The patch of bacterial arsenate reductase covered by this nanobody is mostly helical. One helix presents a proline and an alanine amid acidic side chains, a neighboring helix offers small polar and aliphatic residues, and more acidic groups lie around the N-terminal segment.

Target sequence: MYELIADKMTILYGIKNCDSVKKARLWLDNHEVTYQFHDFRVDGLSPEQLADFIDKAGWENLLNKRSTSWRQLDDQQKTNLNVSKATSLMLDNLTLIKRPVLETGEQLFIGFNTEKYQTLL

Starting nanobody: QVQLVESGGGLVQAGGSLRLSCAASGSISSIIFTGWYRQAPGKERELVAAILTITDYTYYADSVKGRFTISRDNAKNTVYLQMNSLKPEDTAVYYCAAKLRGRRENYWGQGTQVTVSS

The two are predicted to dock like this:
Amino acid sequence: MYELIADKMTILYGIKNCDSVKKARLWLDNHEVTYQFHDFRVDGLSPEQLADFIDKAGWENLLNKRSTSWRQLDDQQKTNLNVSKATSLMLDNLTLIKRPVLETGEQLFIGFNTEKYQTLL
Amino acid sequence: QVQLVESGGGLVQAGGSLRLSCAASGSISSIIFTGWYRQAPGKERELVAAILTITDYTYYADSVKGRFTISRDNAKNTVYLQMNSLKPEDTAVYYCAAKLRGRRENYWGQGTQVTVSS
């Protein structure tokens, strides 16, 4: 694959059946934005890719504290959070990462937000 | 641009130890991830250990936990992989890779052979 082309690809990350991910995909399709879908449950997420997400967005913005997975964590897992502990949690369970995540060029958009997505046009 | 040069590979008997080095040069301040990967003949390249530089988190594959230790020396711009209690199944070419801020693809070293005999 030509390396330069891969760097310009728009990638939508998430879980296929999640409502917000479905809304994001419909928006992208309706606006004829070319993208690749990356399903956390099928494709996983590598530690190197999570490092990129954290660098761009910060661990606090990425961590999904509203998920069932978050509510099921032990109190010890939830206390004294820092970037290292959050990294471990998200690598152990990708549902702890907010979704969708849209990667376009060097930008990373967390959650579906039509105003931010409009900058793609 | 980053260049990565691996060293420290070789032939060792099972139970032995080796220390691999990955010296980085160029735009090293932009590195957000440094990892050691390995590839045995006929197998896919796999991540063995990594330092997520921006988080200080260290990652280890299950197959090497407790035996391998990744560390870095910032003064030398070098990442080390200390490999203890080596097994024949650790035999592979070991590659250092770095991910730079803003780049989707990794930069790779040329690799160093590790051969563990029984």

Numbering runs sequentially along each chain, without an antibody scheme. The binder's CDR1 lies along the target helix spanning P47 to D55, CDR2 reaches from there to the helix spanning V83 to L91, and CDR3 extends toward target D7. All structures and binding effects here are computed estimates that still await experimental testing.

## Round 1: Y57T/E105K

First comes Y57T/E105K: predicted binding holds about level. In CDR2, binder Y57 rests against target T87, S88 and L91, while the shorter threonine reaches only T87. In CDR3, lysine gives up the glutamate's contact with target E3. These losses carry no evident net cost, and the starting design stays.

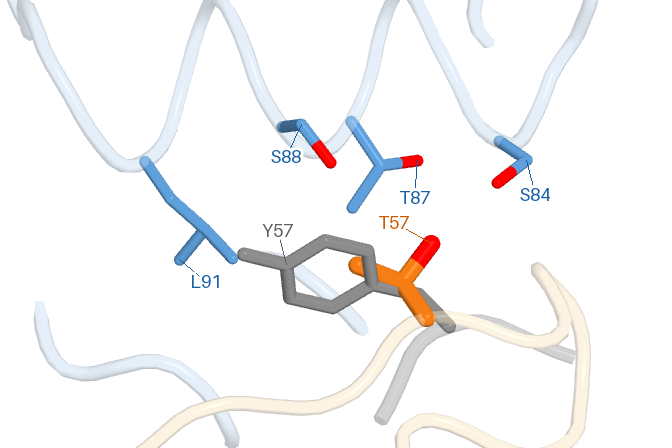
Y57T beside target T87, S88 and L91, with the old side chain gray, the new one orange and target residues blue. Dashes in these pictures mark polar contacts in a single prediction; a bond that most other predictions lack is treated as absent in the text.

## Round 2: F33V/R104Y

With F33V/R104Y, the nanobody is expected to bind far less strongly. Binder F33 in CDR1 covers target P47, E48 and A51, while R104 in CDR3 hydrogen-bonds to the target backbone and pairs with target E103. The variant cannot be placed reliably, and neither substitution can be blamed alone.

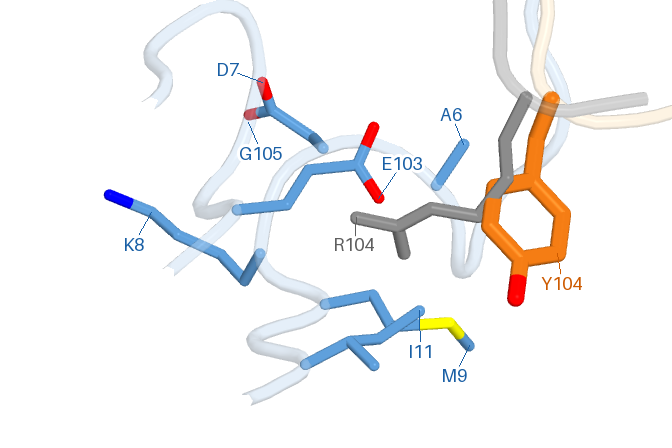
R104Y near target A6, D7, M9, I11 and E103.

## Round 3: I54N

I54N strengthens predicted binding. The CDR2 isoleucine leans on target A51, I54 and D55, whereas asparagine hydrogen-bonds to the backbone of A51. A polar side chain plausibly suits a spot so close to an aspartate. This becomes the best design so far.

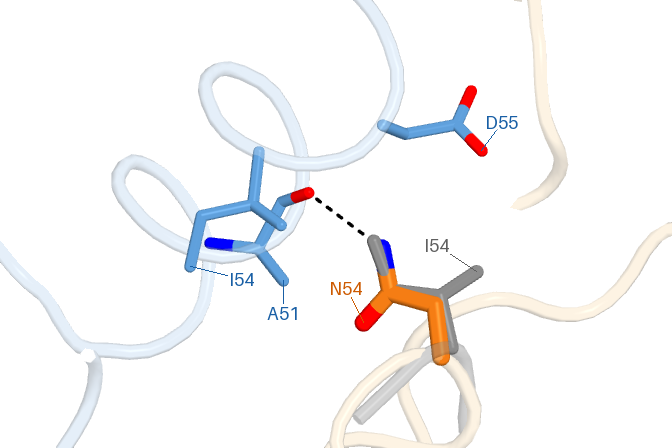
Binder I54N beside target A51, I54 and D55.

## Round 4: I32V

Next is I32V: modelled binding worsens. The CDR1 isoleucine touches target D52 and D55, but valine, one carbon smaller, keeps only D55. Binder N54 also loses its hydrogen bond, and nearby CDR2 packing thins. New salt bridges from binder R103 apparently fail to compensate, and isoleucine stays.

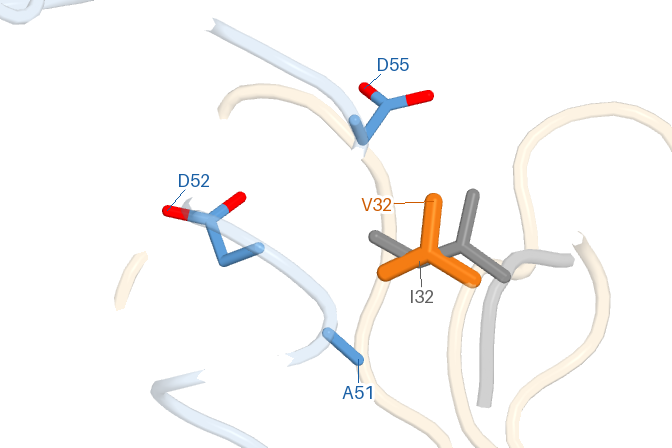
I32V beside target A51, D52 and D55.

## Round 5: I32L/L52Y/T55R/G102A

If the binder takes I32L/L52Y/T55R/G102A, it is predicted to bind far more weakly. The substitutions span all three CDRs, and no trustworthy complex emerges. Binder T55 normally sits against target I54 and V83, where a long, charged arginine may fit poorly, though its effect is not isolated.

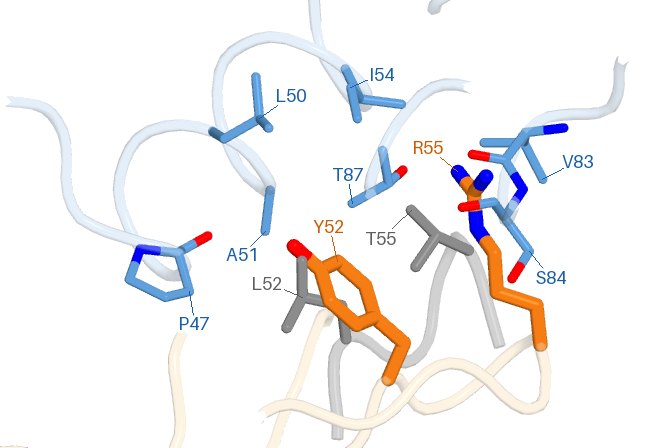
T55R and L52Y laid onto the earlier design's pose, near target P47, A51, I54 and V83.

## Round 6: T34M/L52F/Y57F/E105Y

T34M/L52F/Y57F/E105Y improves computed binding. In CDR2, F52 keeps leucine's contacts with target P47 and A51 and adds T87, while binder F57 adds target S84 to the tyrosine's footprint. Binder Y105 meets target A6, and M34 in CDR1 makes no lasting target contact.

Elsewhere, binder N54 shifts its hydrogen bond to target D55, and binder R103 pairs with target E3 and D7. Broader coverage by the phenyl rings may explain the gain, but the credit belongs to the set, and all four substitutions carry forward.

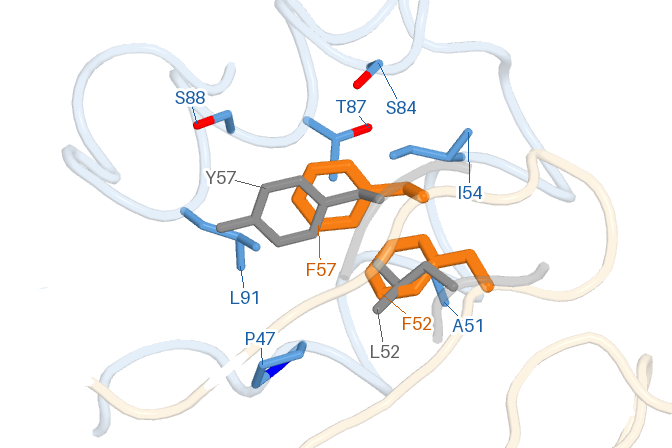
Y57F and L52F against target P47, A51, S84, T87, S88 and L91.

## Round 7: Y59F/N106G

For Y59F/N106G, the prediction is that binding holds. Either ring at CDR2 position 59 lies on target P47, suggesting the hydroxyl is dispensable. N106 in CDR3 only grazes target E48, so glycine has little to lose. Neither substitution is kept.

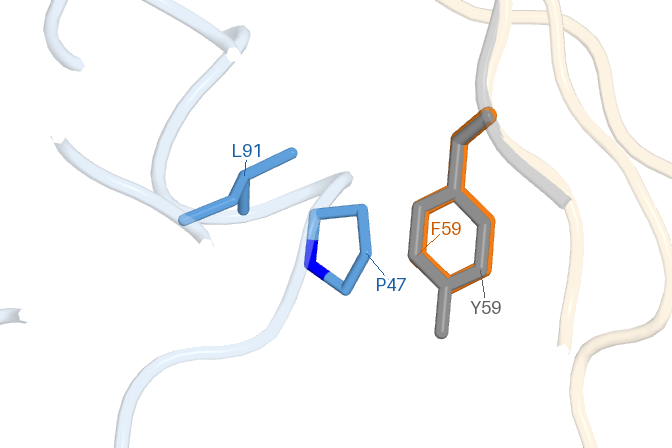
Y59F near target P47 and L91.

## Round 8: F52H/F57H

Given F52H/F57H, the binder is expected to hold the target much less tightly. Binder H52 retains target A51 but loses P47 and T87. Binder H57 gains a hydrogen bond to target S84 but lets go of S88 and L91. The smaller, more polar rings seem to cover this surface poorly, and the phenylalanines remain.

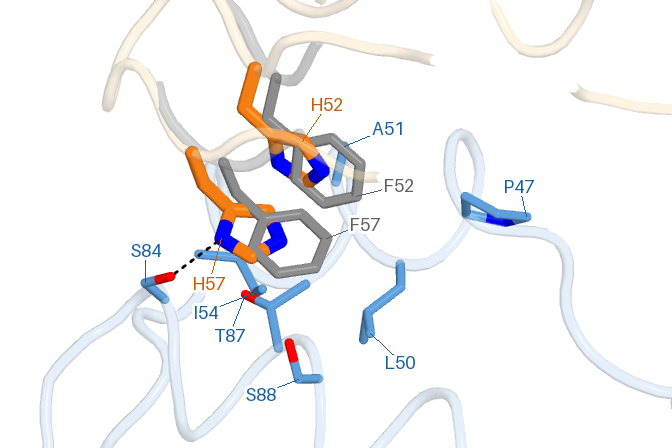
F57H and F52H near target P47, A51, S84 and T87.

## Round 9: N54S/Y59R

N54S/Y59R leaves predicted binding about unchanged. Serine loses the hydrogen bond to target D55. Arginine leaves target P47 to lie along L91, hydrogen-bond to S88 and form a salt bridge with D92. Gains and losses may cancel, and the pair is not adopted.

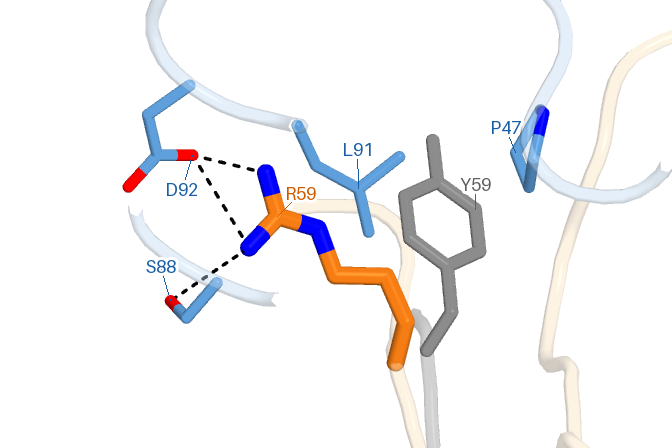
Y59R among target P47, S88, L91 and D92.

## Round 10: S29D/N54I/T55Y/R101Q

This round tries S29D/N54I/T55Y/R101Q: computed binding falls sharply, with no dependable placement on the target. Beforehand, binder N54 hydrogen-bonds to target D55, and R101 in CDR3 forms a salt bridge with it. Removing both partners could be costly, as could a bulky tyrosine beside target V83. Binder S29 has no stable contact to lose.

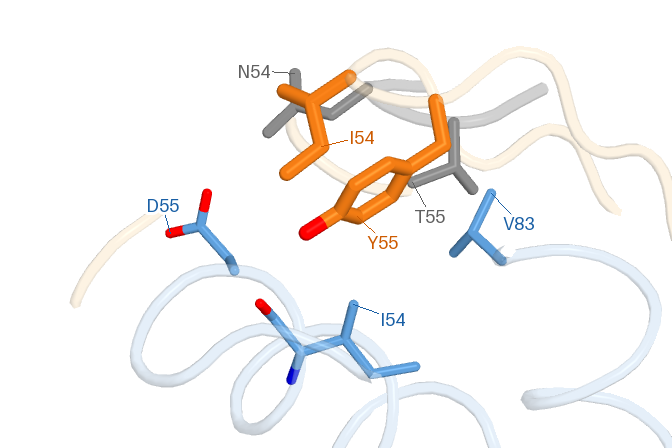
Binder T55Y and N54I near target I54, D55 and V83.

## Round 11: F52Y/Y105T

With F52Y/Y105T, the nanobody is predicted to bind about as strongly. Binder Y52 preserves the ring's packing and adds a hydrogen bond to the backbone of target P47, so there appears to be room for a hydroxyl. Binder T105 loses target A6 and merely brushes D7. The best design so far stands.

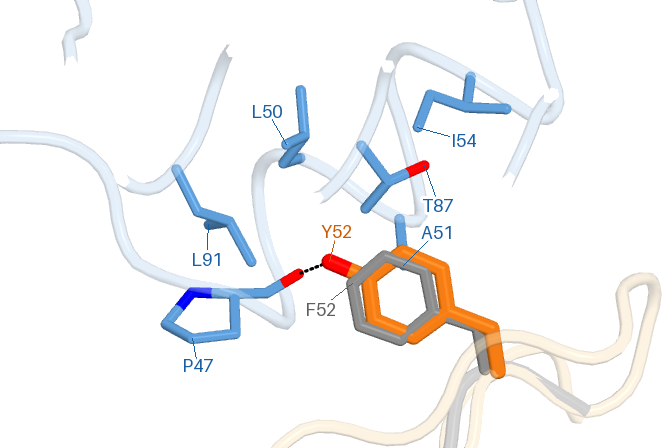
F52Y beside target P47, A51 and T87.

## Round 12: F57S

F57S greatly weakens modelled binding. Phenylalanine spans target S84, T87, S88 and L91, while serine reaches only S84. This single substitution suggests that covering the helix matters in the current design. Threonine is tolerated in round 1, but it keeps target T87 and has different binder neighbors.

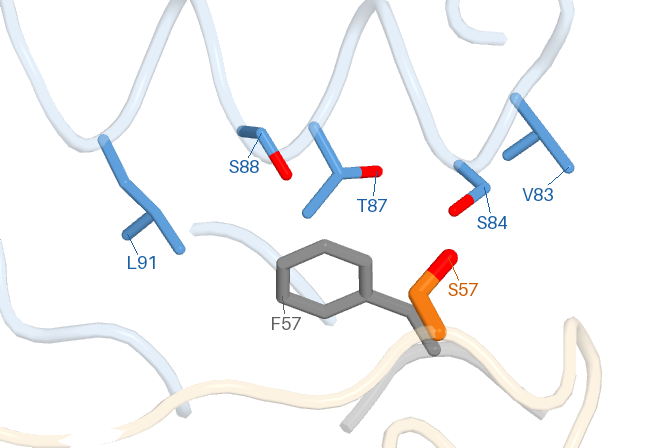
F57S facing target S84, T87, S88 and L91.

## Round 13: I32V

I32V returns on the current design: predicted binding holds. This time valine keeps target D52 and D55 and adds A51, and binder N54 keeps its hydrogen bond. The contrast with round 4 suggests that the cost of trimming a side chain depends on its surroundings. With no gain, isoleucine stays.

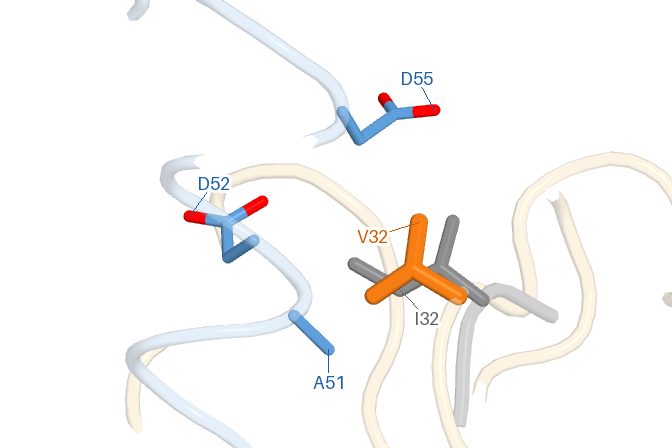
I32V against target A51, D52 and D55.

## Round 14: I32D/R101H

If I32D/R101H is introduced, binding is expected to be far weaker. There is no reliable pose to inspect, but charge offers a likely reason. Aspartate brings a negative group to a site facing target D52 and D55, while a mostly neutral histidine replaces the arginine that pairs with D55.

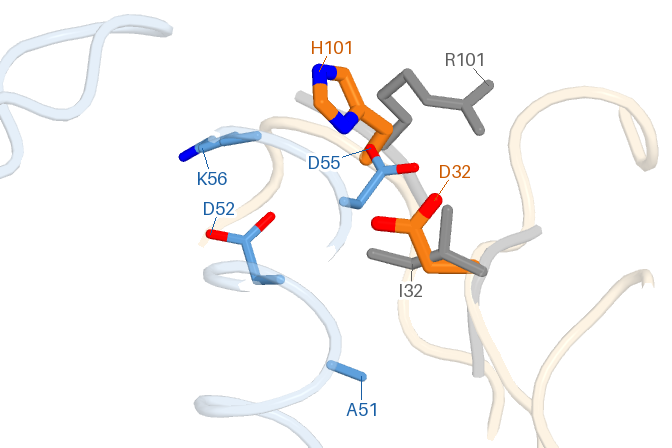
I32D and R101H laid onto the earlier design's pose, near target D52, D55 and K56.

## Round 15: F52E/F57Y

F52E/F57Y sharply reduces predicted binding and leaves the binder's position uncertain. Tyrosine already occupies position 57 in the starting design, so suspicion falls on the glutamate. It would put a charge against nonpolar target P47 and A51, on an already acidic helix.

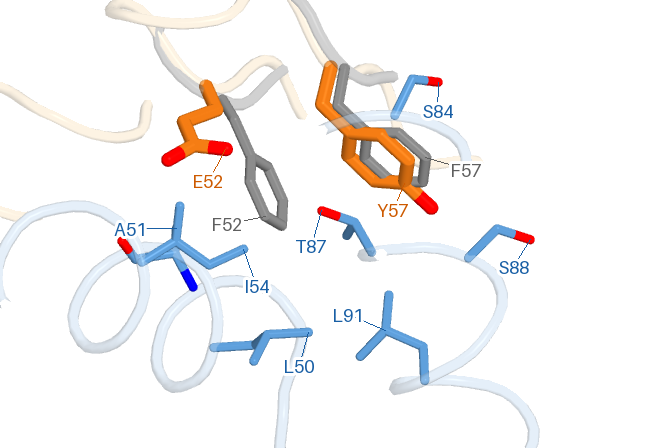
F57Y and F52E near target A51, S84, T87 and L91.

## Round 16: L100P/N106R

Now comes L100P/N106R, both in CDR3: computed binding improves. Where asparagine only skims target E48, arginine lies against it and forms a salt bridge, although binder framework residue Y37 loses its hydrogen bond there. Salt bridges also appear from binder K99 to target D52 and from binder R103 to target E106.

Neither leucine nor proline at position 100 holds a target contact, but proline may help shape the loop. Better charge matching is a plausible explanation, and both substitutions enter the best design so far.

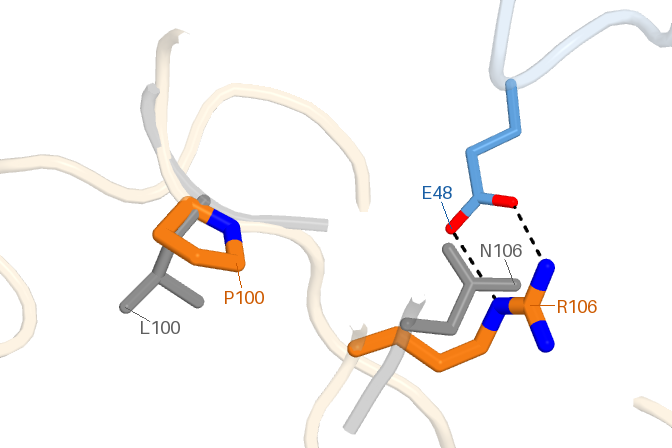
N106R and L100P with target E48.

## Round 17: R104L

Carrying R104L, the binder is predicted to bind about equally well. Leucine gives up arginine's salt bridge to target E103, instead touching target D7 and K8 and making a backbone hydrogen bond with I5. Binder R103 takes over hydrogen bonds to the backbone of target D7 and M9, which may cushion the loss. Arginine is retained.

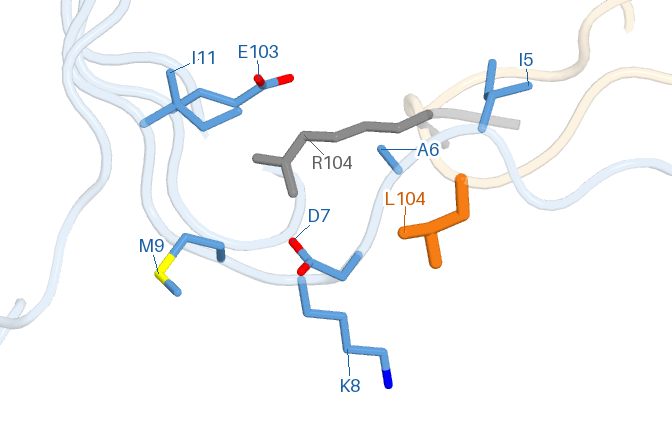
R104L near target I5, D7, K8, M9 and E103.

## Round 18: F52L/T55V

F52L/T55V weakens modelled binding by a wide margin. Leucine loses the ring's reach to target T87, although valine touches target I54 and T87 as well as V83. Binder F33 also slips off target P47 and A51, hinting at a wider disturbance of the packing. The pair is dropped.

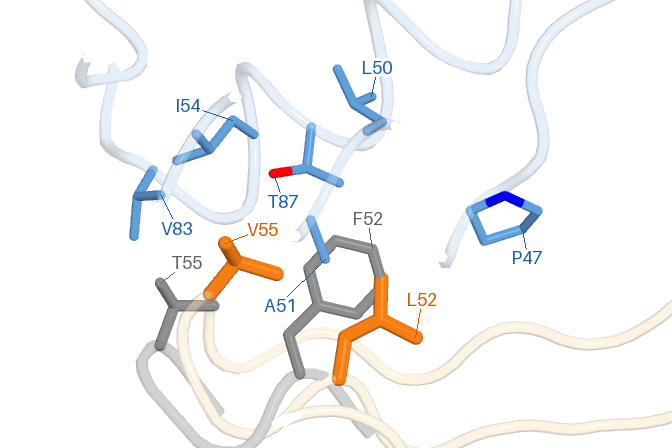
F52L and T55V among target P47, A51, I54, V83 and T87.

## Round 19: T55S/F57L/G102P/R103F

Here the substitutions are T55S/F57L/G102P/R103F: predicted binding is far worse. Binder L57 loses target S84 and L91, and binder F103 trades salt bridges with target D7 and E106 for contact with D52. Binder S55 still meets target V83, and position 102 stays marginal. Reduced coverage and lost charge may both contribute.

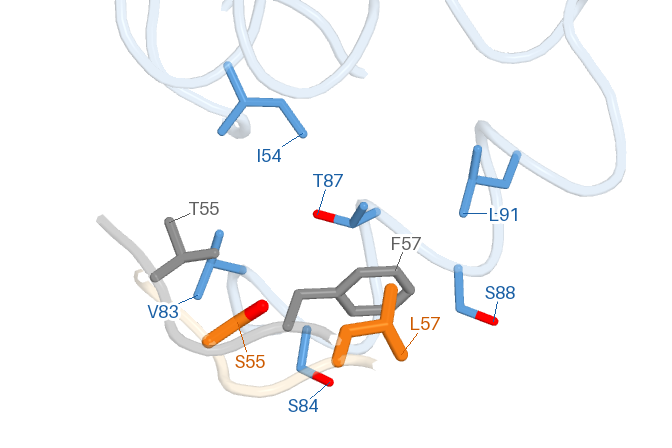
F57L and T55S near target V83, S84, T87, S88 and L91.

## The design and its target

The best design overall comes from round 16 and carries T34M/L52F/I54N/Y57F/L100P/E105Y/N106R. It is predicted to bind far better than the starting nanobody, and its interface is modelled with confidence.

Final sequence: QVQLVESGGGLVQAGGSLRLSCAASGSISSIIFMGWYRQAPGKERELVAAIFTNTDFTYYADSVKGRFTISRDNAKNTVYLQMNSLKPEDTAVYYCAAKPRGRRYRYWGQGTQVTVSS

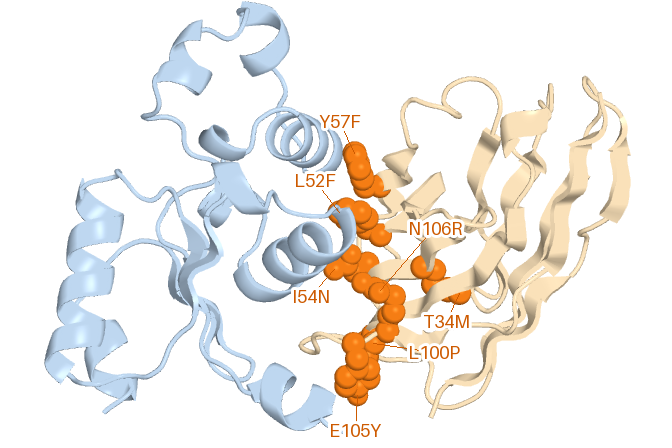
The whole final complex, with the target pale blue, the binder pale orange and side chains that differ from the start as orange spheres.

The predictions favor an aromatic center. Binder F33 covers target P47, E48 and A51, binder F52 links that helix to target T87, and binder F57 lies along target S84 to L91. Tyrosine can also serve at position 52. Beside these rings, the preferred binder residues are an aliphatic isoleucine at 32 and a polar asparagine at 54. Threonine remains at 55, though it is never varied alone.

Around that center, the predictions favor positive charge: binder K99, R101, R103 and R106 meet target D52, D55, D7 and E48, respectively. Binder positions 59 and 105 look more forgiving, and 104 accepts leucine despite arginine's extensive contacts.

The clearest thing to avoid is shrinking F57 to serine. Combined substitutions also argue against replacing the central rings with histidines or smaller aliphatic residues, removing the charge at binder 101 or 103, and placing acidic side chains at binder 32 or 52, opposite the target's acidic helix.